Designing a minibinder against a DUF1844 domain protein

The target is a DUF1844 domain-containing protein from a Planctomycetota bacterium: MAASDPGMPDPADAQPRTMTFLTFLRGLANEALIQFGSIPHPLTGERSVNLPYAAATVEILGILLDKSEGRRTPEEDEYLRTVVKSLGERLAKARAESAGTP

The starting binder is a helical protein of 78 residues: SEAARRYYQERINEIRAGAEYLFPDSPKALKLFRRMADEAEASGASPRTILEILLEVAEMADKEKKKKKKKKKKGGKN

Modelled complex:
Amino acid sequence: MAASDPGMPDPADAQPRTMTFLTFLRGLANEALIQFGSIPHPLTGERSVNLPYAAATVEILGILLDKSEGRRTPEEDEYLRTVVKSLGERLAKARAESAGTP
Amino acid sequence: SEAARRYYQERINEIRAGAEYLFPDSPKALKLFRRMADEAEASGASPRTILEILLEVAEMADKEKKKKKKKKKKGGKN
């Protein structure tokens, strides 16, 4: 009777954390959504609005779109173009709501 | 507080990884970013500060390229 079940994978070898450009972009887009108050902050569970930070984050995504031109995978290109457009529209709406409401 | 530190450290790690993709042809810019980011992180800087450093370094690298192109194209336009 042999007890043989060696199942201890090395975490360093078995679980590479994939830190890609897409991961970075998704993190920024998520930060913008938090800053718009569109989703709650993961640490506090609270929603809050910080339009100056949201605007800066959207601008940063636009800069990254420009600086990464010609080097993006098809997935990165589609994602980045989509979020720059959609978050830009969200920013314009949020500014209109802030300016028009006491 | 421990959860907050871990959360912010992960945000910084994402930015550092993004920098590697942002400067594929400029190892000097990547090295400068890493040095400035290391100093800022040692001082307790937020992920936002690290991101701002990234963009500042990227802008400085772009300006240096444009400065050399501008000198190369010397010959004023009225």

The target's site is mostly helical. Hydrophobic F21, F24, L28, I60 and L64 lie alongside polar E31, T57 and K67, and loops contribute M19, H41, P42, L43 and R71. The binder faces them mainly with its first and third helices. All structures and effects here come from computation, not experiment. Each variant is built on and compared with the reference, meaning the best design so far.

Problem: The binder's I15, in helix 1, rests against the target's F24. Is predicted binding better after I to V at position 15, or not?

Solution: Not better; about unchanged. Valine still reaches F24, and the binder's N13 gains contact with the target's M19. The lost methylene group seems dispensable here.

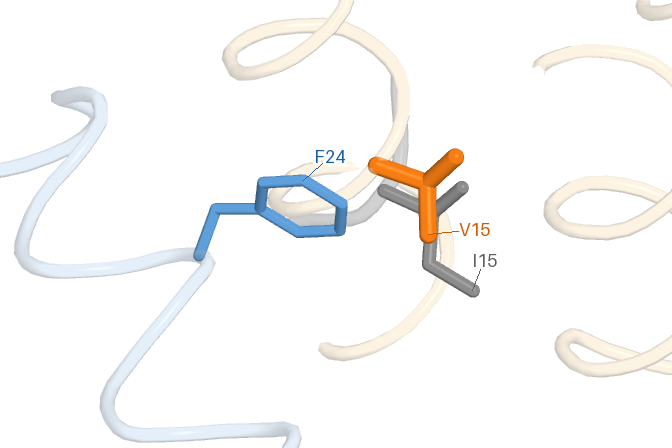
I to V at binder position 15 beside the target's F24, with the old side chain gray, the new one orange and target residues blue. The close-ups each come from a single predicted structure, whose polar contacts are dashed; only those that persist from model to model count as bonds in the text.

Problem: The binder's E14, in helix 1, lies against the target's M19 and T23. Would E to G at position 14 be expected to mature affinity?

Solution: No, predicted affinity erodes sharply. Glycine only grazes the target's M19 and F24. The binder's L54 leaves F24, although its R11 gains a salt bridge to the target's E31. Removing the side chain probably costs packing, and glycine may also weaken the helix.

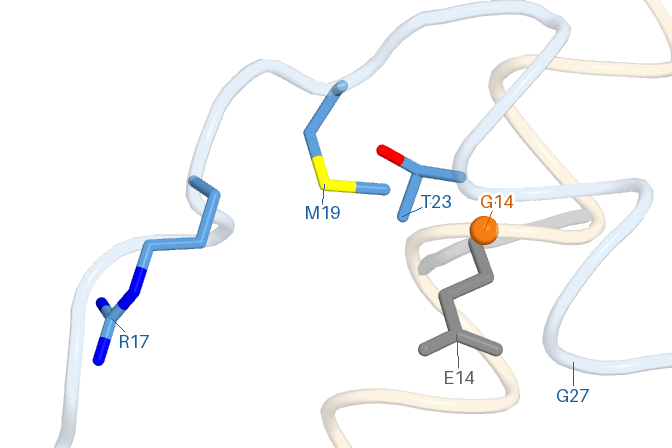
E to G at binder position 14, with the target's M19 and T23.

Problem: Besides E14 against the target's M19 and T23, the binder has D62 in helix 3, salt-bridged to the target's K67. With E to A at position 14 and D to M at position 62, is modelled binding tighter, looser or the same?

Solution: Much looser, and the complex can no longer be modelled reliably. Alanine suits helices, so a short side chain may be the fault it shares with glycine, but losing the charge at 62 could matter as much.

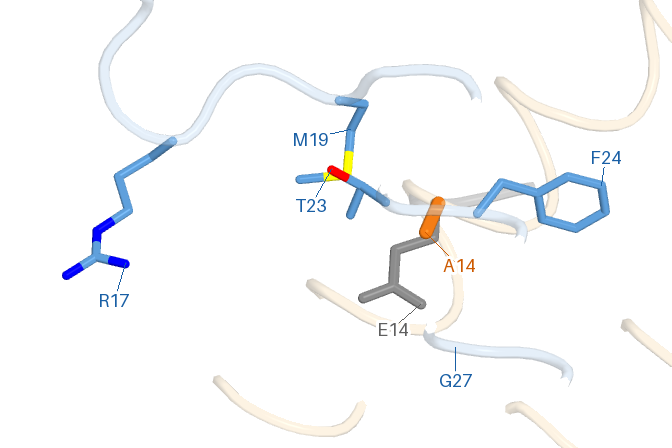
E to A at binder position 14, with the target's M19, T23 and F24.

Problem: The binder's D25 sits in a loop, with no lasting target contact. Is it true that D to F at position 25 would leave predicted binding unaffected?

Solution: No, predicted binding drops. Phenylalanine finds no stable partner either, and the binder's L54 loses the target's F24. The contacts offer little explanation, though this loop may prefer a polar residue.

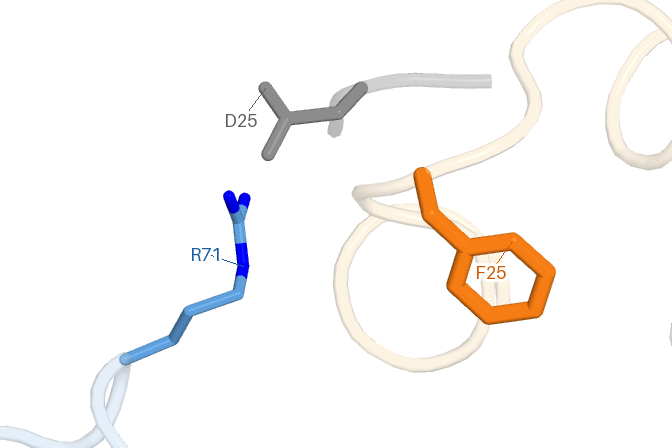
D to F at binder position 25, with the target's R71.

Problem: The binder's L22, in helix 1, touches the target's L64, while L51, in helix 3, nestles among the target's F24, L28 and I60. Is predicted binding better after L to I at position 22 and L to Y at position 51, or not?

Solution: Not. It is far worse, with no dependable binding arrangement. Tyrosine may be too large and polar for that hydrophobic patch, or isoleucine's branching may fit badly; the pair cannot be separated.

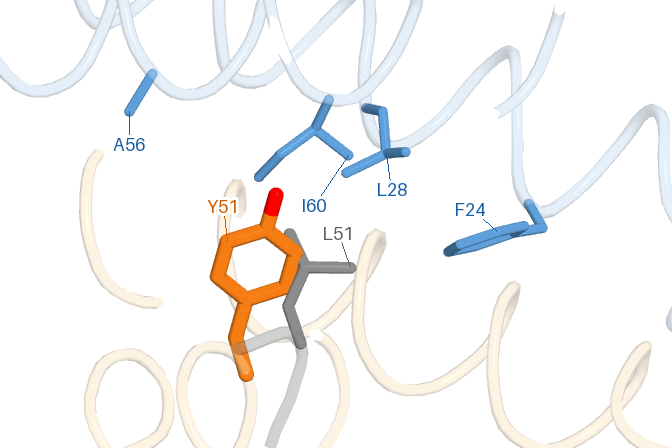
L to Y at binder position 51, with the target's F24, L28 and I60.

Problem: The binder's A3, in helix 1, brushes the target's L43, and R48, in helix 3, hydrogen-bonds to the target's T57. Would A to F at position 3 with R to S at position 48 be expected to mature affinity?

Solution: No, computed affinity falls steeply. Phenylalanine settles against L43, but serine holds nothing consistently. The binder's E10 gains a salt bridge to the target's R17, while its Y7 and A58 lose the target's H41 and K67, respectively. Losing arginine's reach is a plausible cause, though not an isolated one.

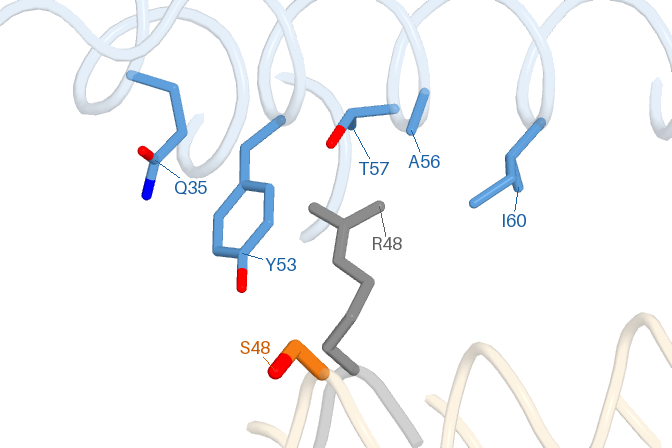
R to S at binder position 48, with the target's Y53, A56 and T57.

Problem: The binder's A17, in helix 1, meets the target's M19. What is the predicted verdict on A to K at position 17: tighter, looser or the same?

Solution: Looser. Lysine keeps M19, but contacts shift elsewhere. The binder's L51 and L54 leave the target's F24, and its A58 leaves K67. Its L22 and L55 pick up the target's I63 and E59, and its own E59 nears that like-charged E59. The longer side chain may push the binder out of register.

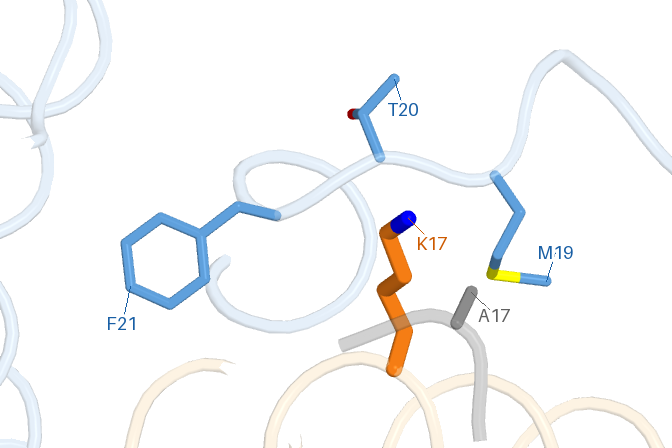
A to K at binder position 17, with the target's M19, T20 and F21.

Problem: In helix 1, the binder's E20 has no regular partner, and Y21 leans on the target's T20 and F21. Would E to R at position 20 with Y to H at position 21 leave predicted binding unaffected?

Solution: No, predicted binding rises, and this variant becomes the reference. Histidine keeps F21 but gives up T20, while arginine remains unpartnered. A smaller ring or the charge reversal might help, but the contacts do not show which.

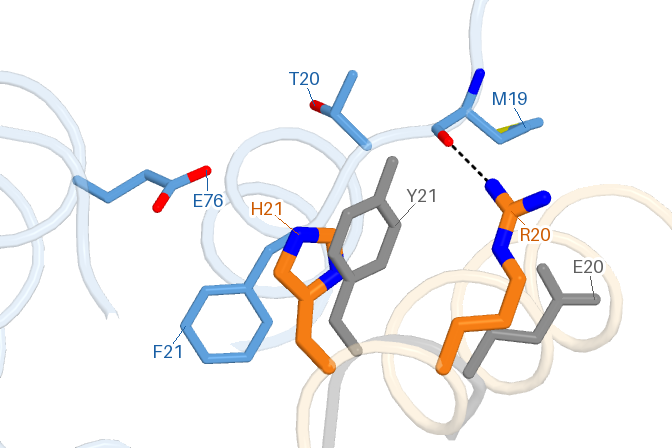
E to R at binder position 20 and Y to H at 21, with the target's T20, F21 and E76.

Problem: The binder's L22 touches the target's L64. Is modelled binding better after L to F at position 22, or not?

Solution: Not. It is much worse, and the binder's placement becomes uncertain. Both residues are hydrophobic, so shape is the likely problem: a rigid ring may not fit where leucine does.

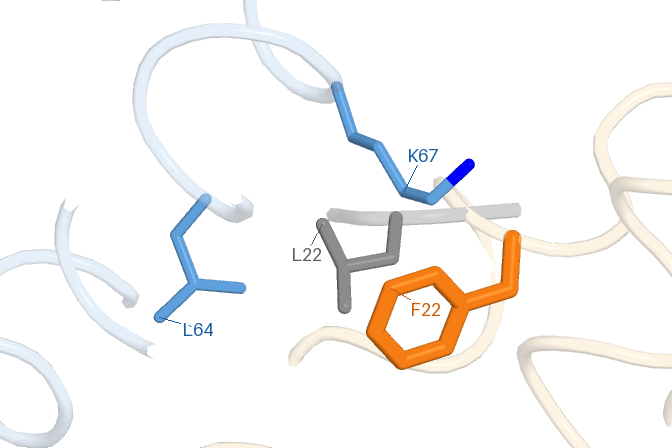
L to F at binder position 22, with the target's L64 and K67.

Problem: The binder's R11, in helix 1, makes only glancing contact with the target's E31. Would R to H at position 11 be expected to mature affinity?

Solution: No, it erodes predicted affinity. Histidine's contact with E31 is just as marginal. Being shorter and mostly neutral, it probably offers that acid less attraction.

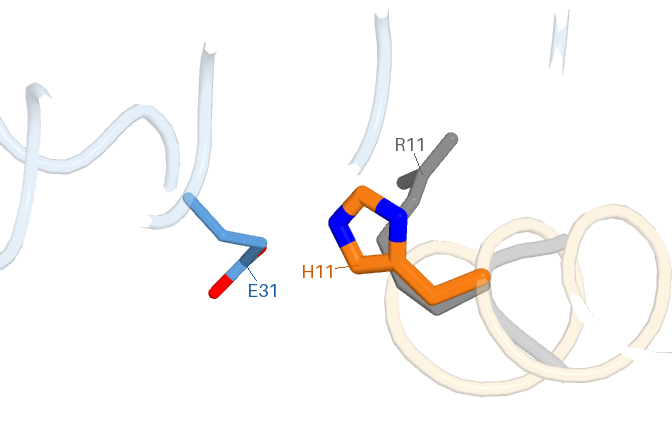
R to H at binder position 11, with the target's E31.

Problem: In helix 1, the binder's N13 skims the target's M19, and I15 rests on the target's F24. With N to A at position 13 and I to V at position 15, is computed binding tighter, looser or the same?

Solution: Far looser, with no trustworthy model of the complex. Valine alone was tolerated in the starting design, so the cause could be alanine, the combination or the changed reference.

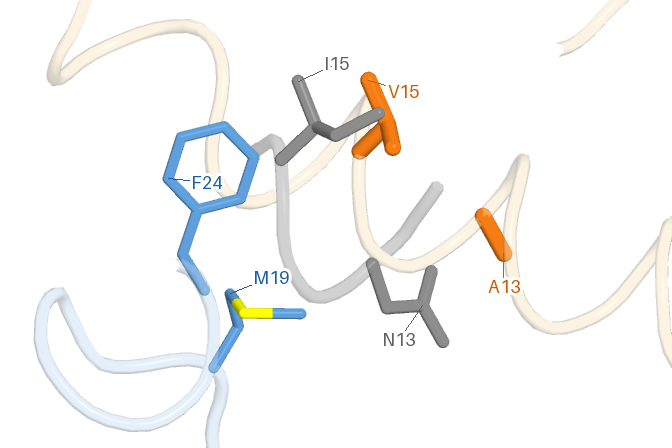
N to A at binder position 13 and I to V at 15, with the target's M19 and F24.

Problem: In helix 3, the binder's L51 meets the target's F24, L28 and I60, and L55 meets I60 and I63. Is it true that L to F at position 51 with L to W at position 55 would leave predicted binding unaffected?

Solution: No, predicted binding drops heavily, and no convincing arrangement emerges. Large rings on neighboring helical turns probably overfill the space, though either one might be responsible.

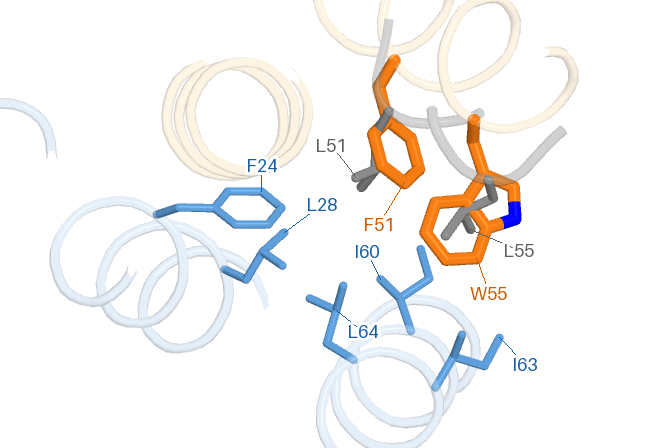
L to F at binder position 51 and L to W at 55, with the target's F24, L28, I60 and I63.

Problem: The binder's R11 grazes the target's E31, while K69, in helix 3, has no persistent contact. Is predicted binding better after R to K at position 11 and K to E at position 69, or not?

Solution: Not better; about unchanged, so the reference stays. Lysine lies against E31 and forms a salt bridge, and glutamate stays unengaged. The binder's L22 gains the target's F21, while its Y8 loses L43. Considered alongside histidine, this suggests that position 11 prefers a long, positive side chain.

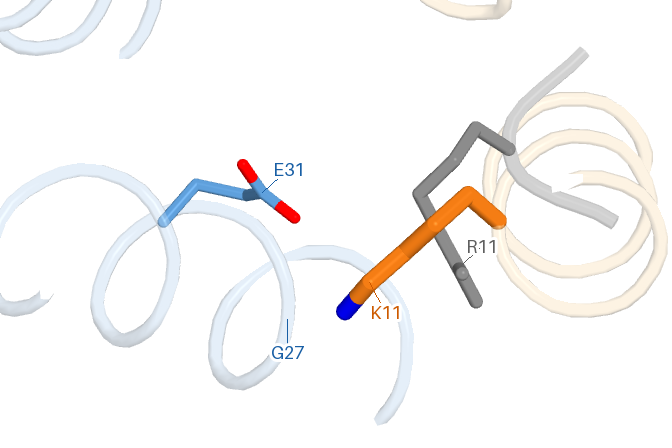
R to K at binder position 11, with the target's G27 and E31.

Problem: The binder's N13 skims the target's M19, and M60, in helix 3, makes no regular contact. Would N to A at position 13 with M to L at position 60 be expected to mature affinity?

Solution: No, predicted affinity stays essentially flat. Alanine still skims M19, leucine finds no partner, and the binder's Y7 loses its hydrogen bond to the target's E31. Alanine at 13 can thus be tolerated, which suggests its earlier loss depended on the accompanying valine.

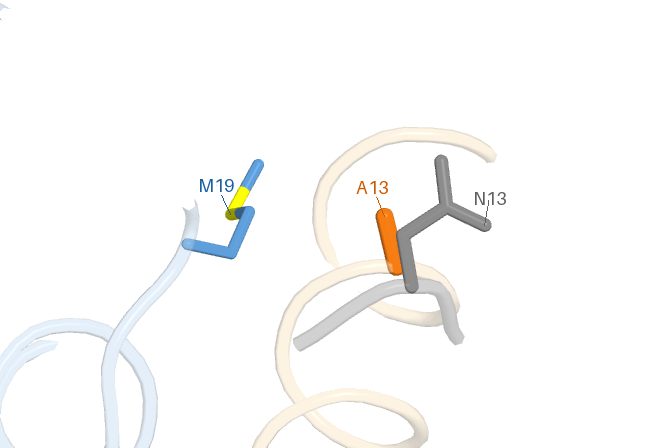
N to A at binder position 13, with the target's M19.

Problem: Neither the binder's E52, in helix 3, nor K74, in the terminal loop, holds the target consistently. With E to Y at position 52 and K to P at position 74, is modelled binding tighter, looser or the same?

Solution: Tighter, and this variant becomes the reference. Tyrosine now lies against the target's I60, while proline remains unengaged. Covering more hydrophobic surface is the likelier explanation, but a contribution from proline cannot be excluded.

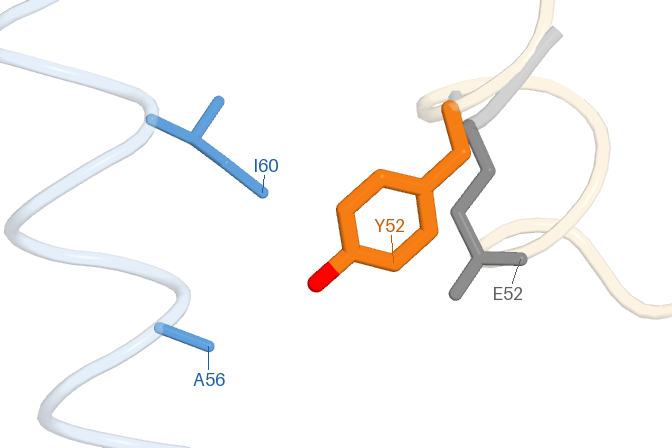
E to Y at binder position 52, with the target's A56 and I60.

Problem: In helix 1, the binder's Y7 spans the target's H41, P42 and L43, and I15 touches the target's F24. Would Y to I at position 7 with I to V at position 15 leave predicted binding unaffected?

Solution: No, predicted binding falls. Isoleucine keeps P42 and L43 but misses H41, and valine keeps F24. The ring's broad coverage may be what is lacking, although valine has appeared in a losing pair before.

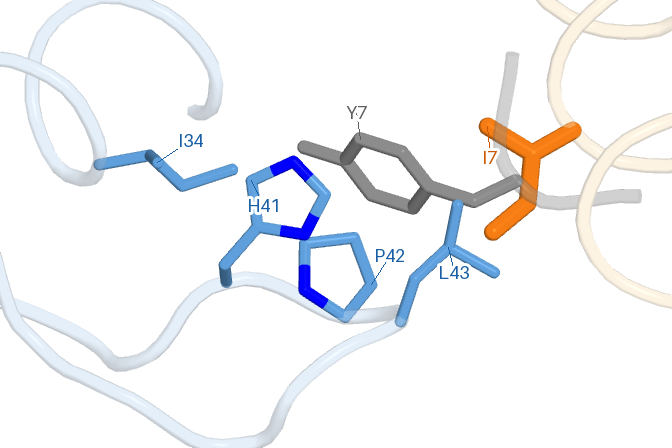
Y to I at binder position 7, with the target's H41, P42 and L43.

Problem: The binder's Y7 covers the target's H41, P42 and L43, and its R48 bonds to the target's T57 and salt-bridges E31. Is computed binding better after Y to R at position 7 and R to H at position 48, or not?

Solution: Not. It is far worse. The new R7 keeps P42 and L43 but loses H41, and H48 keeps T57 but loses E31. The binder's R7 and R11 both bridge to E31, and its L51 gains the target's L28. These gains apparently cannot replace what the original pair provides.

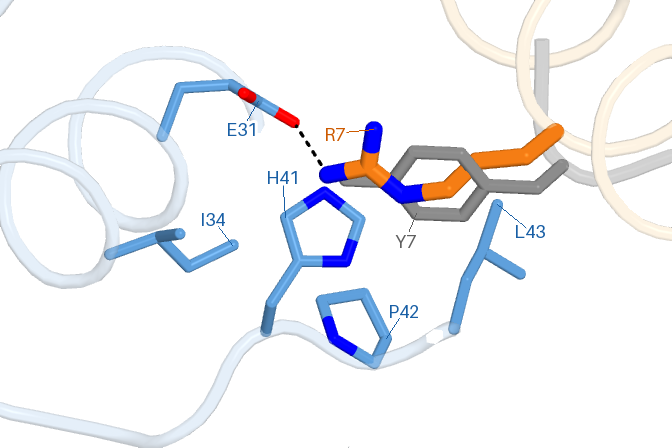
Y to R at binder position 7, with the target's E31, H41, P42 and L43.

Problem: The binder's P24, in the loop after helix 1, presses against the target's R71. Would P to G at position 24 be expected to mature affinity?

Solution: Yes, it matures predicted affinity, and the variant becomes the reference. Glycine has no lasting contact itself. The binder's L51 gains the target's L28, while its L22 and L54 lose L64 and F24, respectively. These contacts do not explain the gain; a more flexible loop may let the helices seat better.

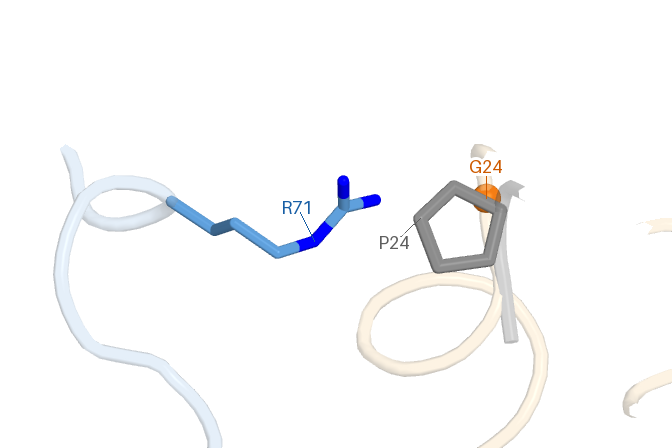
P to G at binder position 24, with the target's R71.

Problem: The binder's D38, in helix 2, has no settled target contact. What is the predicted verdict on D to Q at position 38: tighter, looser or the same?

Solution: About the same, so the reference stays. Glutamine is also unpartnered, though the binder's L54 regains the target's F24. This polar swap seems too peripheral to matter.

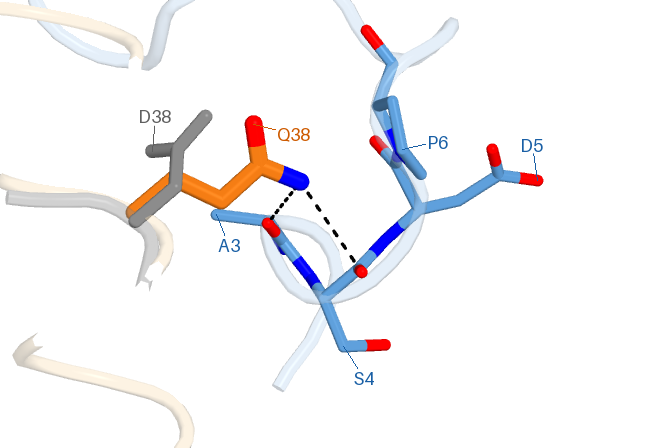
D to Q at binder position 38, with the target's A3, S4, D5 and P6.

The best design overall carries E to R at position 20, Y to H at 21, P to G at 24, E to Y at 52 and K to P at 74: SEAARRYYQERINEIRAGARHLFGDSPKALKLFRRMADEAEASGASPRTILYILLEVAEMADKEKKKKKKKKKPGGKN

It is predicted to bind far better than the start, with a confidently modelled interface. In that model, the binder's H21 hydrogen-bonds to the backbone of the target's R71, its D25 salt-bridges R71, and its L22 lies against the target's K67 and S68.

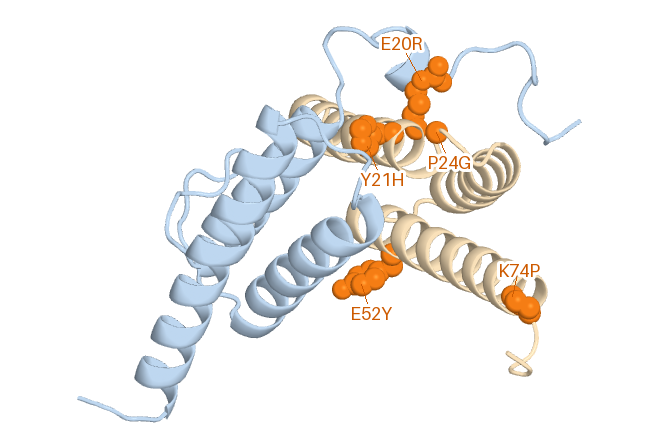
The final complex, with the target pale blue, the binder pale orange and side chains that differ from the start as orange spheres.

For this target, the predictions favor close-fitting hydrophobic residues over its F24, L28, I60 and L64: isoleucine at binder position 15, leucines at 51 and 55, and probably tyrosine at 52. They favor leucine at 22, tyrosine at 7 against the target's H41 to L43 loop, and glutamate at 14 with a small residue at 17 beside the target's M19. Around this core, the preferred binder has a long positive residue at 11 near the target's E31, arginine at 48 reaching T57, and acids at 25, 59 and 62 facing R71 or K67. Glycine is favored at 24, as is the pairing of arginine at 20 with histidine at 21.

The predictions argue against phenylalanine at binder position 22 or 25, glycine at 14, lysine at 17 and histidine at 11. Large rings at 51 and 55 and replacements at 7 or 48 also look unfavorable, though these appear only in paired mutations. An added contact or salt bridge does not by itself promise tighter predicted binding.